Scientist: What is the target?

Colleague: A Sphaerotilaceae protein containing a pyridoxamine 5'-phosphate oxidase N-terminal domain. The site combines a short helix with nearby loops and strands.

Scientist: The target sequence is: MLLFARDFTMNNTPDGMKPALTPSRMDRRLVELLRARRTLALGTLDETGAPAVSMAPWALDPAGPDLIVLISALAAHTRQLMTHPRASALICADEEATDSVHALARATLQVEALHPEPGSDDARAALATYIARHPAGEMLASLPDFRVVRLRVQAARQIAGFGAARDVSAARLRELLRESDNSAT

Our 70-residue starting minibinder is: NDDGESPEDKEERIRKEKRYVAELVSIYTLLNDQKQELRKRIKESGGKDKKLKELLKAVTALQEKLVEQF

Predicted structure:
């Protein structure tokens, strides 16, 4: 006994409207966004508790998942992350690649800063991951004020397009990133 | 042009090289900002902070090394 489900054709809707984004399409868009974008906007707290925003290049470690940054002890966001490790990262599609800012794909990630000890295996692994993404970063890493920080993802809010928003857990994001690595062409 | 490299592979290599060069230019600019901040902090310390002076030397040396790659 075998039930043959009719093939799921992506035929037009009765009135020609495009179908809403499916969970699997939203999954693919999230992974594509994280793979394509090379910088993030970082939200931190200053010494008065007020929000501050900065920019950083980043590299992905899917096992956390972690957003790995290489930042200077001279920069305000480095001290701010040491003082208040909970932070937020916005990764946003290129505005020039869209006709509508309201449909701009983006992810807001709640993160916690982890500071690998200088000289440790953890710091070397994080740095290697960063340099693989940003080879020029090896020059910055030679300076004594630069250090790697792992922004460990706690949760994410995805906007995949107009009307296509959802929460994504850290565990689910880890699973999606692992699946993408295994099926990468 | 060389053996085993398709036109698409050549275009990707050129894009990566351009990105790398652009990143070096950005690093040069960042090092200028760092030197300016370090000079400010050294002045505020009355010229007495040896660690900041050593860092300024390291940043300056890296920037000189970077110029050799342009």
């Amino acid at each position: 006994m075998l039930l043959f489900a009719r093939d799921f054709t992506m035929n037009n809707t009765p009135d020609g409207m495009k179908p809403a984004l499916t969970p699997s399409r939203m999954d693919r868009r999230l992974v594509e966004l994280l793979r394509a974008r090379r910088t993030l906007a970082l939200g931190t707290l200053d010494e008065t508790g007020a929000p501050a925003v900065s920019m950083a290049p980043w590299a992905l470690d899917p096992a956390g998942p972690d957003l790995i940054v290489l930042i200077s002890a001279l920069a305000a966001h480095t001290r701010q992350l040491m003082t208040h490790p909970r932070a937020s990262a916005l990764i946003c599609a290129d505005e020039e690649a869209t006709d509508s800012v309201h449909a701009l794909a983006r992810a807001t990630l709640q993160v916690e800063a982890l500071h690998p000890e200088p000289g440790s295996d953890d710091a070397r692994a994080a740095l290697a991951t960063y340099i693989a993404r940003h080879p020029a970063g090896e020059m910055l890493a030679s300076l004594p004020d630069f250090r790697v920080v792992r922004l460990r993802v706690q949760a994410a809010r995805q906007i995949a397009g107009f009307g296509a928003a959802r929460d994504v857990s850290a565990a689910r994001l880890r699973e999606l990133l692992r699946e993408s690595d295994n099926s990468a062409t | 042009n060389d053996d085993g490299e398709s036109p698409e592979d050549k275009e990707e290599r050129i894009r990566k090289e351009k990105r790398y060069v652009a990143e070096l230019v950005s690093i040069y600019t960042l090092l200028n900002d760092q030197k300016q901040e370090l000079r400010k902090r050294i002045k505020e310390s009355g010229g007495k902070d040896k660690k900041l002076k050593e860092l300024l030397k390291a940043v300056t040396a890296l920037q000189e090394k970077l110029v050799e790659q342009f």

Colleague: The structures are models, so every effect on binding is a prediction, not a measurement.

Scientist: The binder's Leu66, on its second helix, rests against target Met139. Is binding impaired by phenylalanine in its place?

Colleague: Yes, predicted binding is impaired. The ring still meets Met139, and binder Leu24 gains contact with target Ala136, so the contacts don't explain the decline.

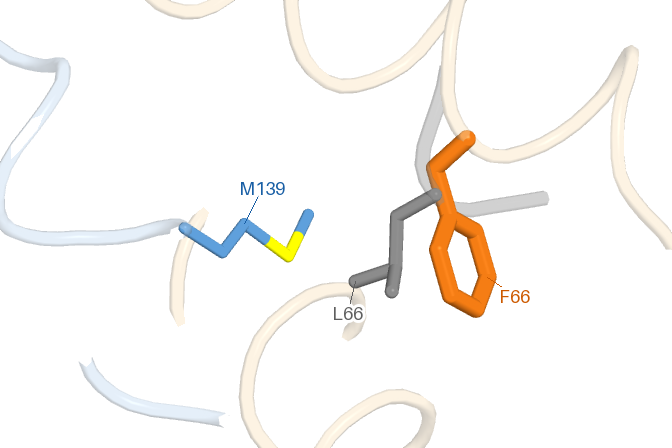
Phenylalanine in place of Leu66 near Met139, with the old side chain gray, the new orange and target residues blue. Throughout, dashed lines are the polar contacts of just the one model drawn; the discussion ignores those that don't recur across predictions.

Scientist: From here, swapped residues are the binder's and their partners the target's. Take threonine for Ile27, serine for Ala58, arginine for Leu62 and valine for Leu66. The originals touch Ala136, Met139, Leu140 and Leu143, with Ala58 grazing Pro144. Does binding improve on the current lead?

Colleague: No, predicted binding declines. The binder shifts, and none of these positions keeps a steady contact. Polar side chains probably suit this greasy patch poorly.

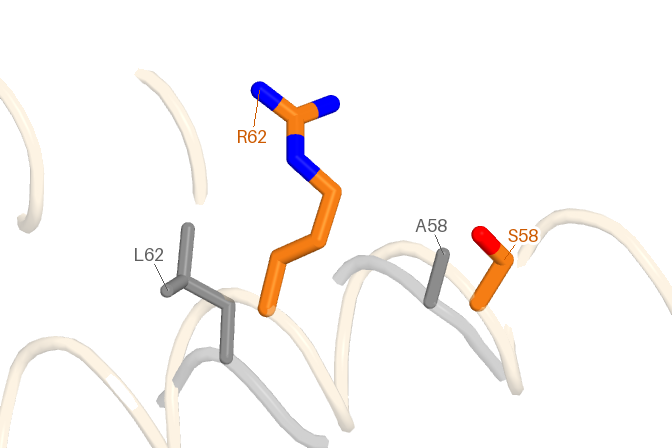
Arginine for Leu62 and serine for Ala58, with the old binder overlaid on the new pose.

Scientist: Next, on the first helix: isoleucine for Glu23, tyrosine for Ile27, glycine for Leu31 and tyrosine for Leu38. Glu23 forms a salt bridge with Arg38; the others touch Ala136, Leu140, Leu143 and Leu74. Stronger or weaker?

Colleague: Far weaker in the prediction, with no reliable placement. Losing the charge pair while reshaping the hydrophobic face may be too much.

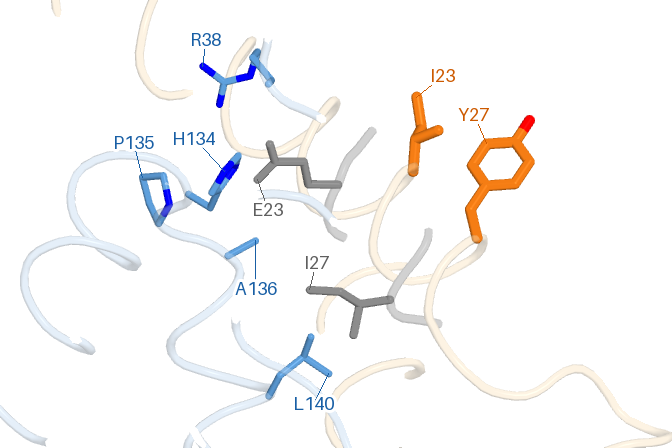
Tyrosine for Ile27 and isoleucine for Glu23, overlaid on the earlier pose near Arg38, Ala136 and Leu140.

Scientist: Glu23 also touches Ala136. Is binding impaired by aspartate in place of Glu23 alone?

Colleague: Not at all; predicted binding is enhanced, and this becomes the current lead. Asp23 gives up Ala136 but keeps the Arg38 salt bridge. The shorter side chain may hold that pairing with less loss of flexibility.

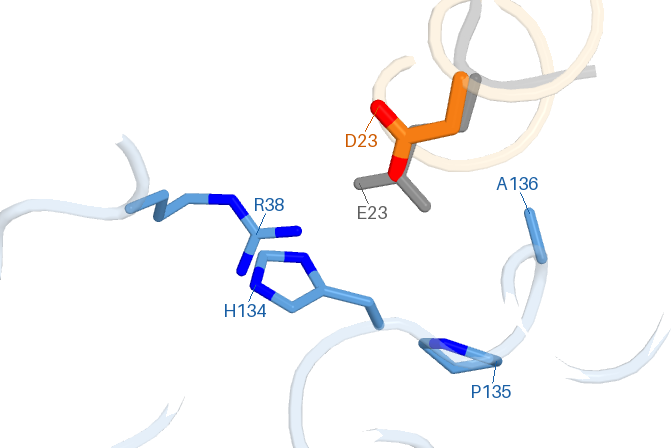
Aspartate in place of Glu23, near Arg38 and Ala136.

Scientist: Now methionine for Ile27, valine for Leu31, alanine for Leu38 and serine for Arg41. The first three meet Ala136, Leu140, Leu143 and Leu74; Arg41 hydrogen-bonds to Leu74's backbone. Has binding improved?

Colleague: No, predicted binding falls sharply, and no dependable pose emerges. Most of these swaps shorten side chains, perhaps leaving the first helix little grip.

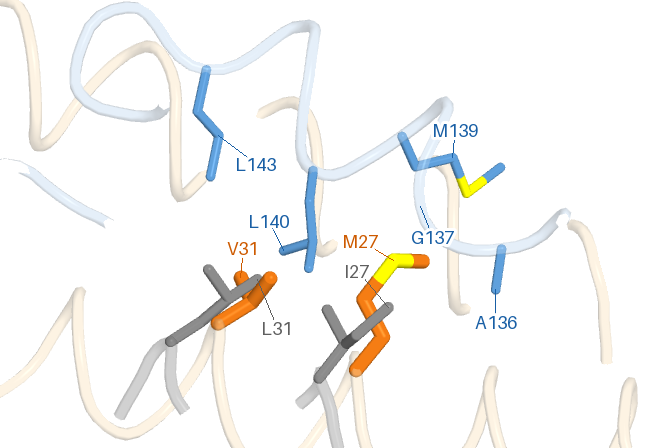
Methionine for Ile27 and valine for Leu31, near Ala136, Leu140 and Leu143.

Scientist: Consider alanine for Arg19, glutamate for Leu24, serine for Arg41 and tyrosine for Leu55. Arg19 lies against Arg38, Leu24 skims Ala136 and Met139, Arg41 holds Leu74, and Leu55 covers Pro144 and Asp145. A stronger binder or a weaker one?

Colleague: A much weaker one, as modelled. The binder sits differently, and all these positions disengage. No single swap can be blamed.

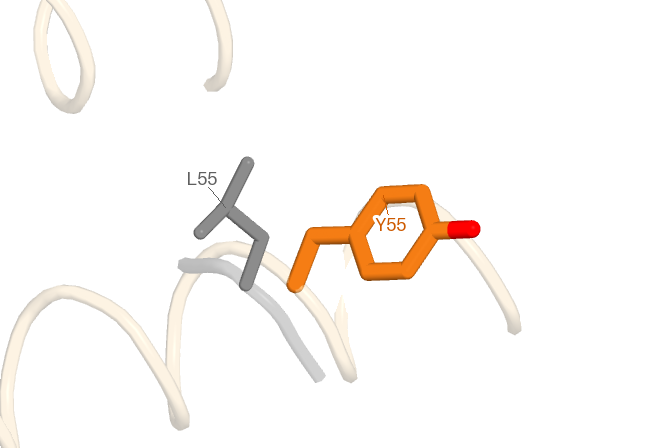
Tyrosine in place of Leu55, with the old binder overlaid on the new pose.

Scientist: Is binding impaired by asparagine for Asp23, methionines for Leu38 and Leu55, and phenylalanine for Gln69? The originals meet Arg38, Leu74, the Pro144 loop and, faintly, Met139, respectively.

Colleague: Yes, severely, the models suggest. The pose changes and those contacts vanish. Neutral asparagine cannot form the salt bridge, which may contribute.

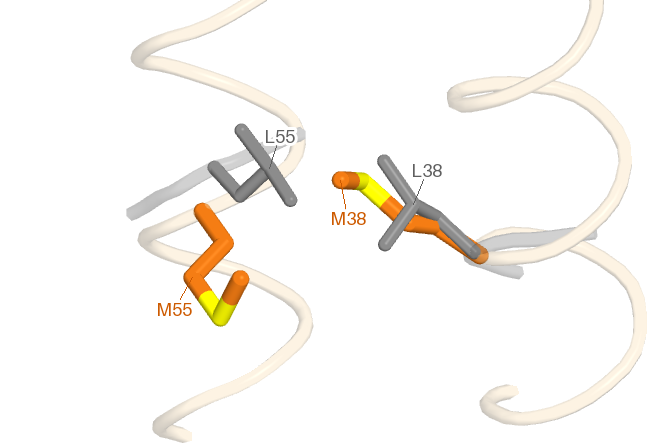
Methionines for Leu55 and Leu38, with the old binder overlaid on the new pose.

Scientist: Leu30 leans on Phe146. Does histidine in its place improve binding?

Colleague: No, computed binding declines. His30 only brushes Leu140 and Phe146, and the binder's Gln34 loses its hydrogen bond to Ser72. A polar ring probably fits these hydrophobic neighbours less well.

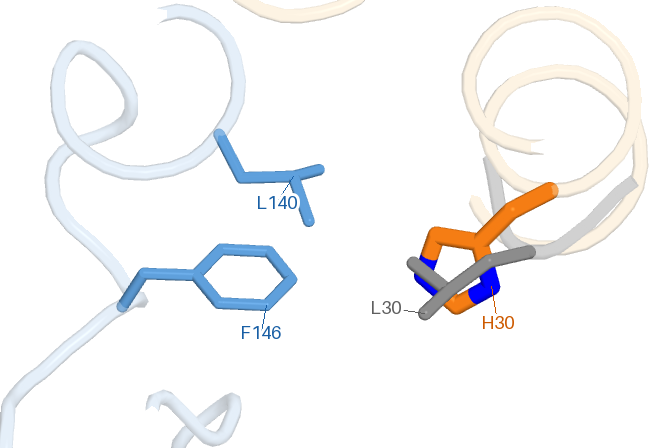
Histidine in place of Leu30, near Leu140 and Phe146.

Scientist: Take glycine for Ser26, lysine for Gln34, isoleucine for Leu66 and lysine for Gln69. Ser26 has no steady partner, Gln34 hydrogen-bonds to Ser72 and Asp145 beside Leu74 and Phe146, and the others adjoin Met139. Stronger or weaker?

Colleague: Stronger, by prediction, so all four swaps enter the current lead. Lys34 keeps the Ser72 bond, touches Leu143 and forms a salt bridge with Asp145. Ile66 and Lys69 both lie against Met139, though binder Leu38 loosens from Leu74. The new charge pair is a plausible cause, but it isn't isolated.

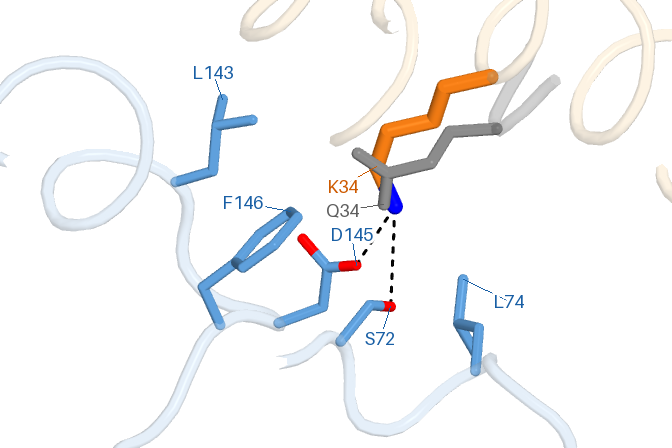
Lysine in place of Gln34, near Ser72, Leu143 and Asp145.

Scientist: Arg19 touches Arg38 despite their like charges, and Leu24 touches Ala136. Is binding impaired by tyrosine for Arg19 with isoleucine for Leu24?

Colleague: Yes, the prediction is poorer. Both contacts persist and Ile24 adds Met139, but the binder's Lys34 leaves Leu143 and its Lys69 leaves Met139. Those losses may outweigh any relief from repulsion.

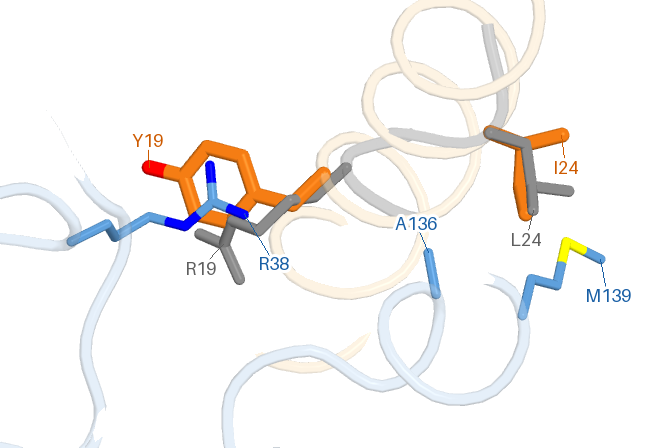
Isoleucine for Leu24 and tyrosine for Arg19, near Arg38, Ala136 and Met139.

Scientist: What about arginine for Tyr20, glutamate for Leu30, methionine for Leu38 and arginine for Lys65? Tyr20 covers Pro135 and Ala136, the leucines graze Leu140 and Leu74, and Lys65 has no steady partner. Any improvement?

Colleague: No, expected binding drops steeply. Met38 meets Leu74 and Arg65 skims Met139 and Ser142, but Arg20 and Glu30 disengage, and binder residues 19, 24 and 34 lose packing. Charges seem poor substitutes on these nonpolar surfaces.

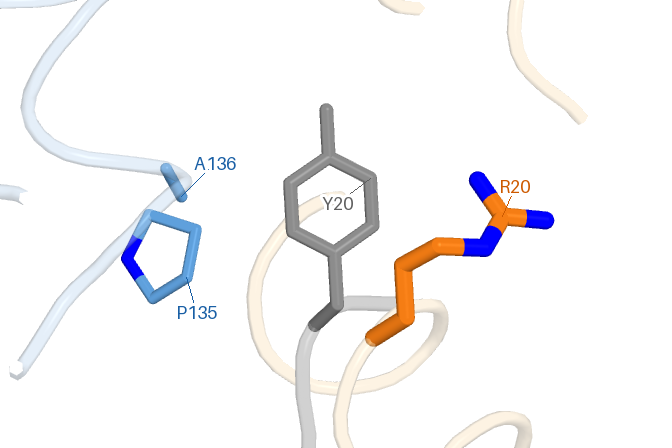
Arginine in place of Tyr20, near Pro135 and Ala136.

Scientist: Now leucine for Arg19, beside Arg38, and serine for Leu31, which lightly touches Leu140 and Leu143. Which way does this mutant go?

Colleague: Weaker, according to the models. Leu19 hardly reaches Arg38, Ser31 has no lasting contact, and binder Arg41 loses its backbone bond to Leu74. Even light hydrophobic contact may help seat the helix.

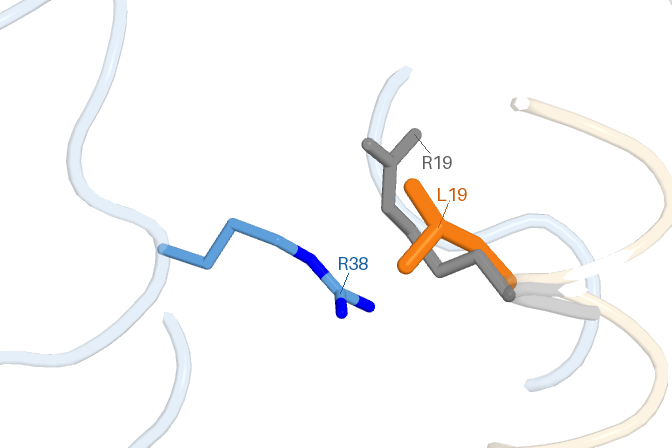
Leucine in place of Arg19, near Arg38.

Scientist: Is binding impaired by asparagine for that same Leu31, with valine for Lys34, the partner of Ser72, Leu143 and Asp145?

Colleague: Yes, greatly, in the prediction. Asn31 just grazes Leu143, Val34 just grazes Leu74, and binder Ile66 leaves Met139. Valine offers neither hydrogen bond nor salt bridge, probably part of the cost.

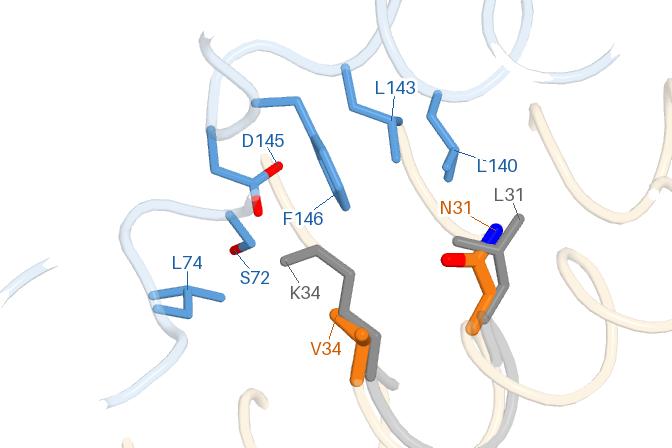
Valine for Lys34 and asparagine for Leu31, near Ser72, Leu143 and Asp145.

Scientist: Ala58 skims Leu143, while Leu62 sits against Met139 and Leu143. Does glutamine for Ala58 with valine for Leu62 improve binding?

Colleague: Yes, predicted binding improves, and both join the current lead. Gln58 reaches Pro144 and Val62 keeps its partners, though binder Lys34 leaves Leu143. Added reach at one position and less bulk at the other may fit this surface better.

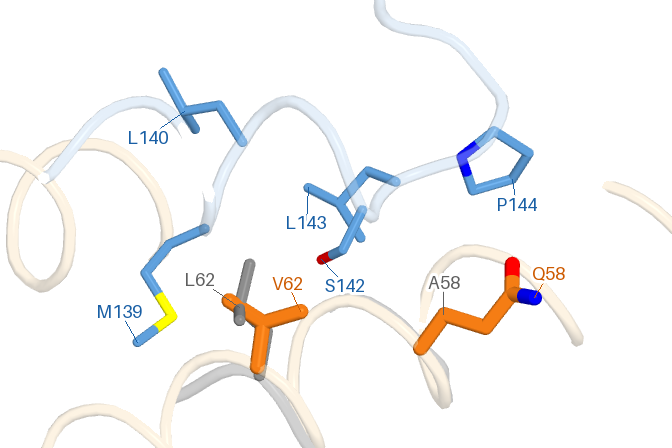
Valine for Leu62 and glutamine for Ala58, near Met139, Leu143 and Pro144.

Scientist: Try glutamine for Arg19, histidine for Lys34, arginine for Lys40 and methionine for Gln58. Arg19 touches Arg38, Lys34 meets Ser72, Asp145 and Phe146, Lys40 has no steady partner, and Gln58 touches Pro144. Stronger or weaker?

Colleague: Neither; it is predicted to bind about equally, so the current lead stays. Gln19 and Met58 keep those partners. His34 hydrogen-bonds to Asp145 and touches Leu74 and Phe146, while binder Leu38 and Arg41 settle against Leu74. That packing may offset the lost salt bridge and Ser72 bond.

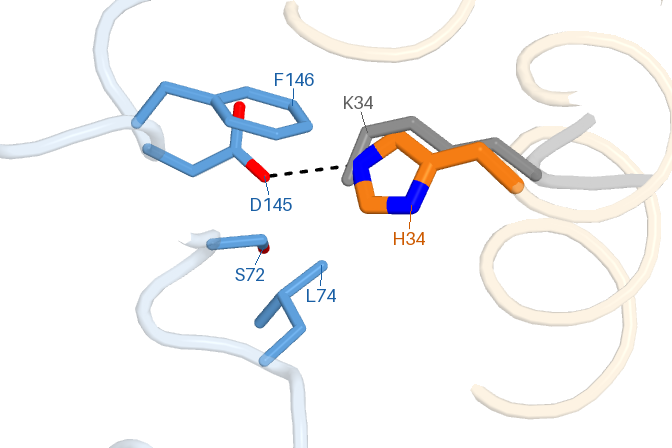
Histidine in place of Lys34, near Leu74, Asp145 and Phe146.

Scientist: Is binding impaired by methionine in place of Val62, which touches Met139 and Leu143?

Colleague: Yes, modelled binding is impaired. The partners are unchanged, so contacts alone don't explain it; a long, flexible chain may fit less snugly.

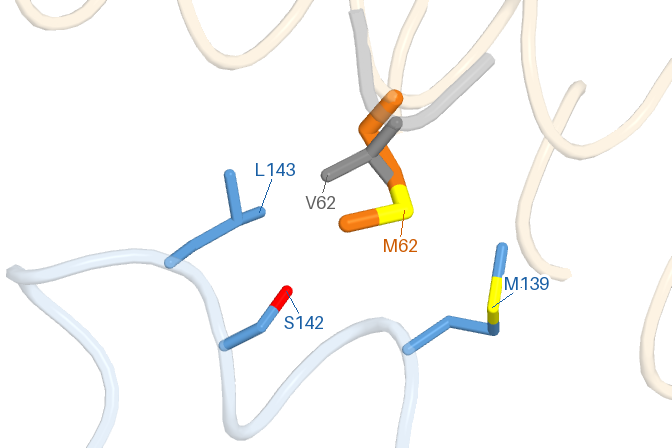
Methionine in place of Val62, near Met139 and Leu143.

Scientist: Which design is best overall?

Colleague: The mutant that introduced Gln58 and Val62, also carrying Asp23, Gly26, Lys34, Ile66 and Lys69. It is predicted to bind far better than the start: NDDGESPEDKEERIRKEKRYVADLVGIYTLLNDKKQELRKRIKESGGKDKKLKELLKQVTAVQEKIVEKF

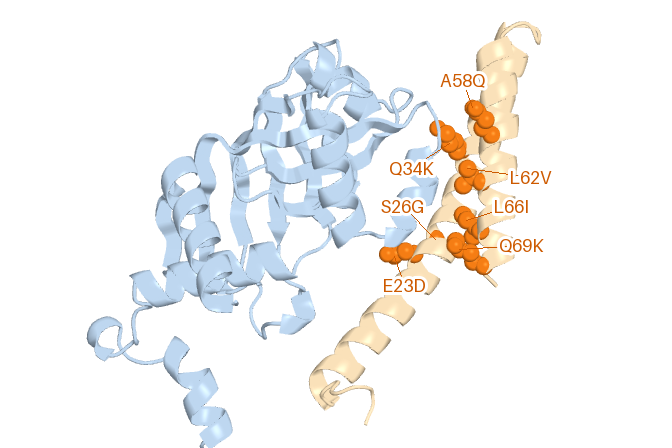
The final complex, target pale blue and binder pale orange, with changed side chains as orange spheres.

Scientist: What does this target want from a binder?

Colleague: The predictions favor a hydrophobic face with polar anchors. Binder Tyr20, Leu24, Ile27 and Leu31 cover the target helix from Pro135 to Leu140. Leu55, Gln58, Val59, Val62, Ile66 and Lys69 line the stretch from Met139 to Asp145, with aliphatic side chains preferred at 62 and 66.

For anchors, they favor aspartate at binder position 23 facing target Arg38, a hydrogen-bond donor such as lysine at 34 facing Asp145, and Arg41 reaching Leu74's backbone. They disfavor methionine at 62, phenylalanine at 66 and histidine at 30. Charged or small polar residues on the hydrophobic face also look unfavorable, though that evidence comes from combined swaps.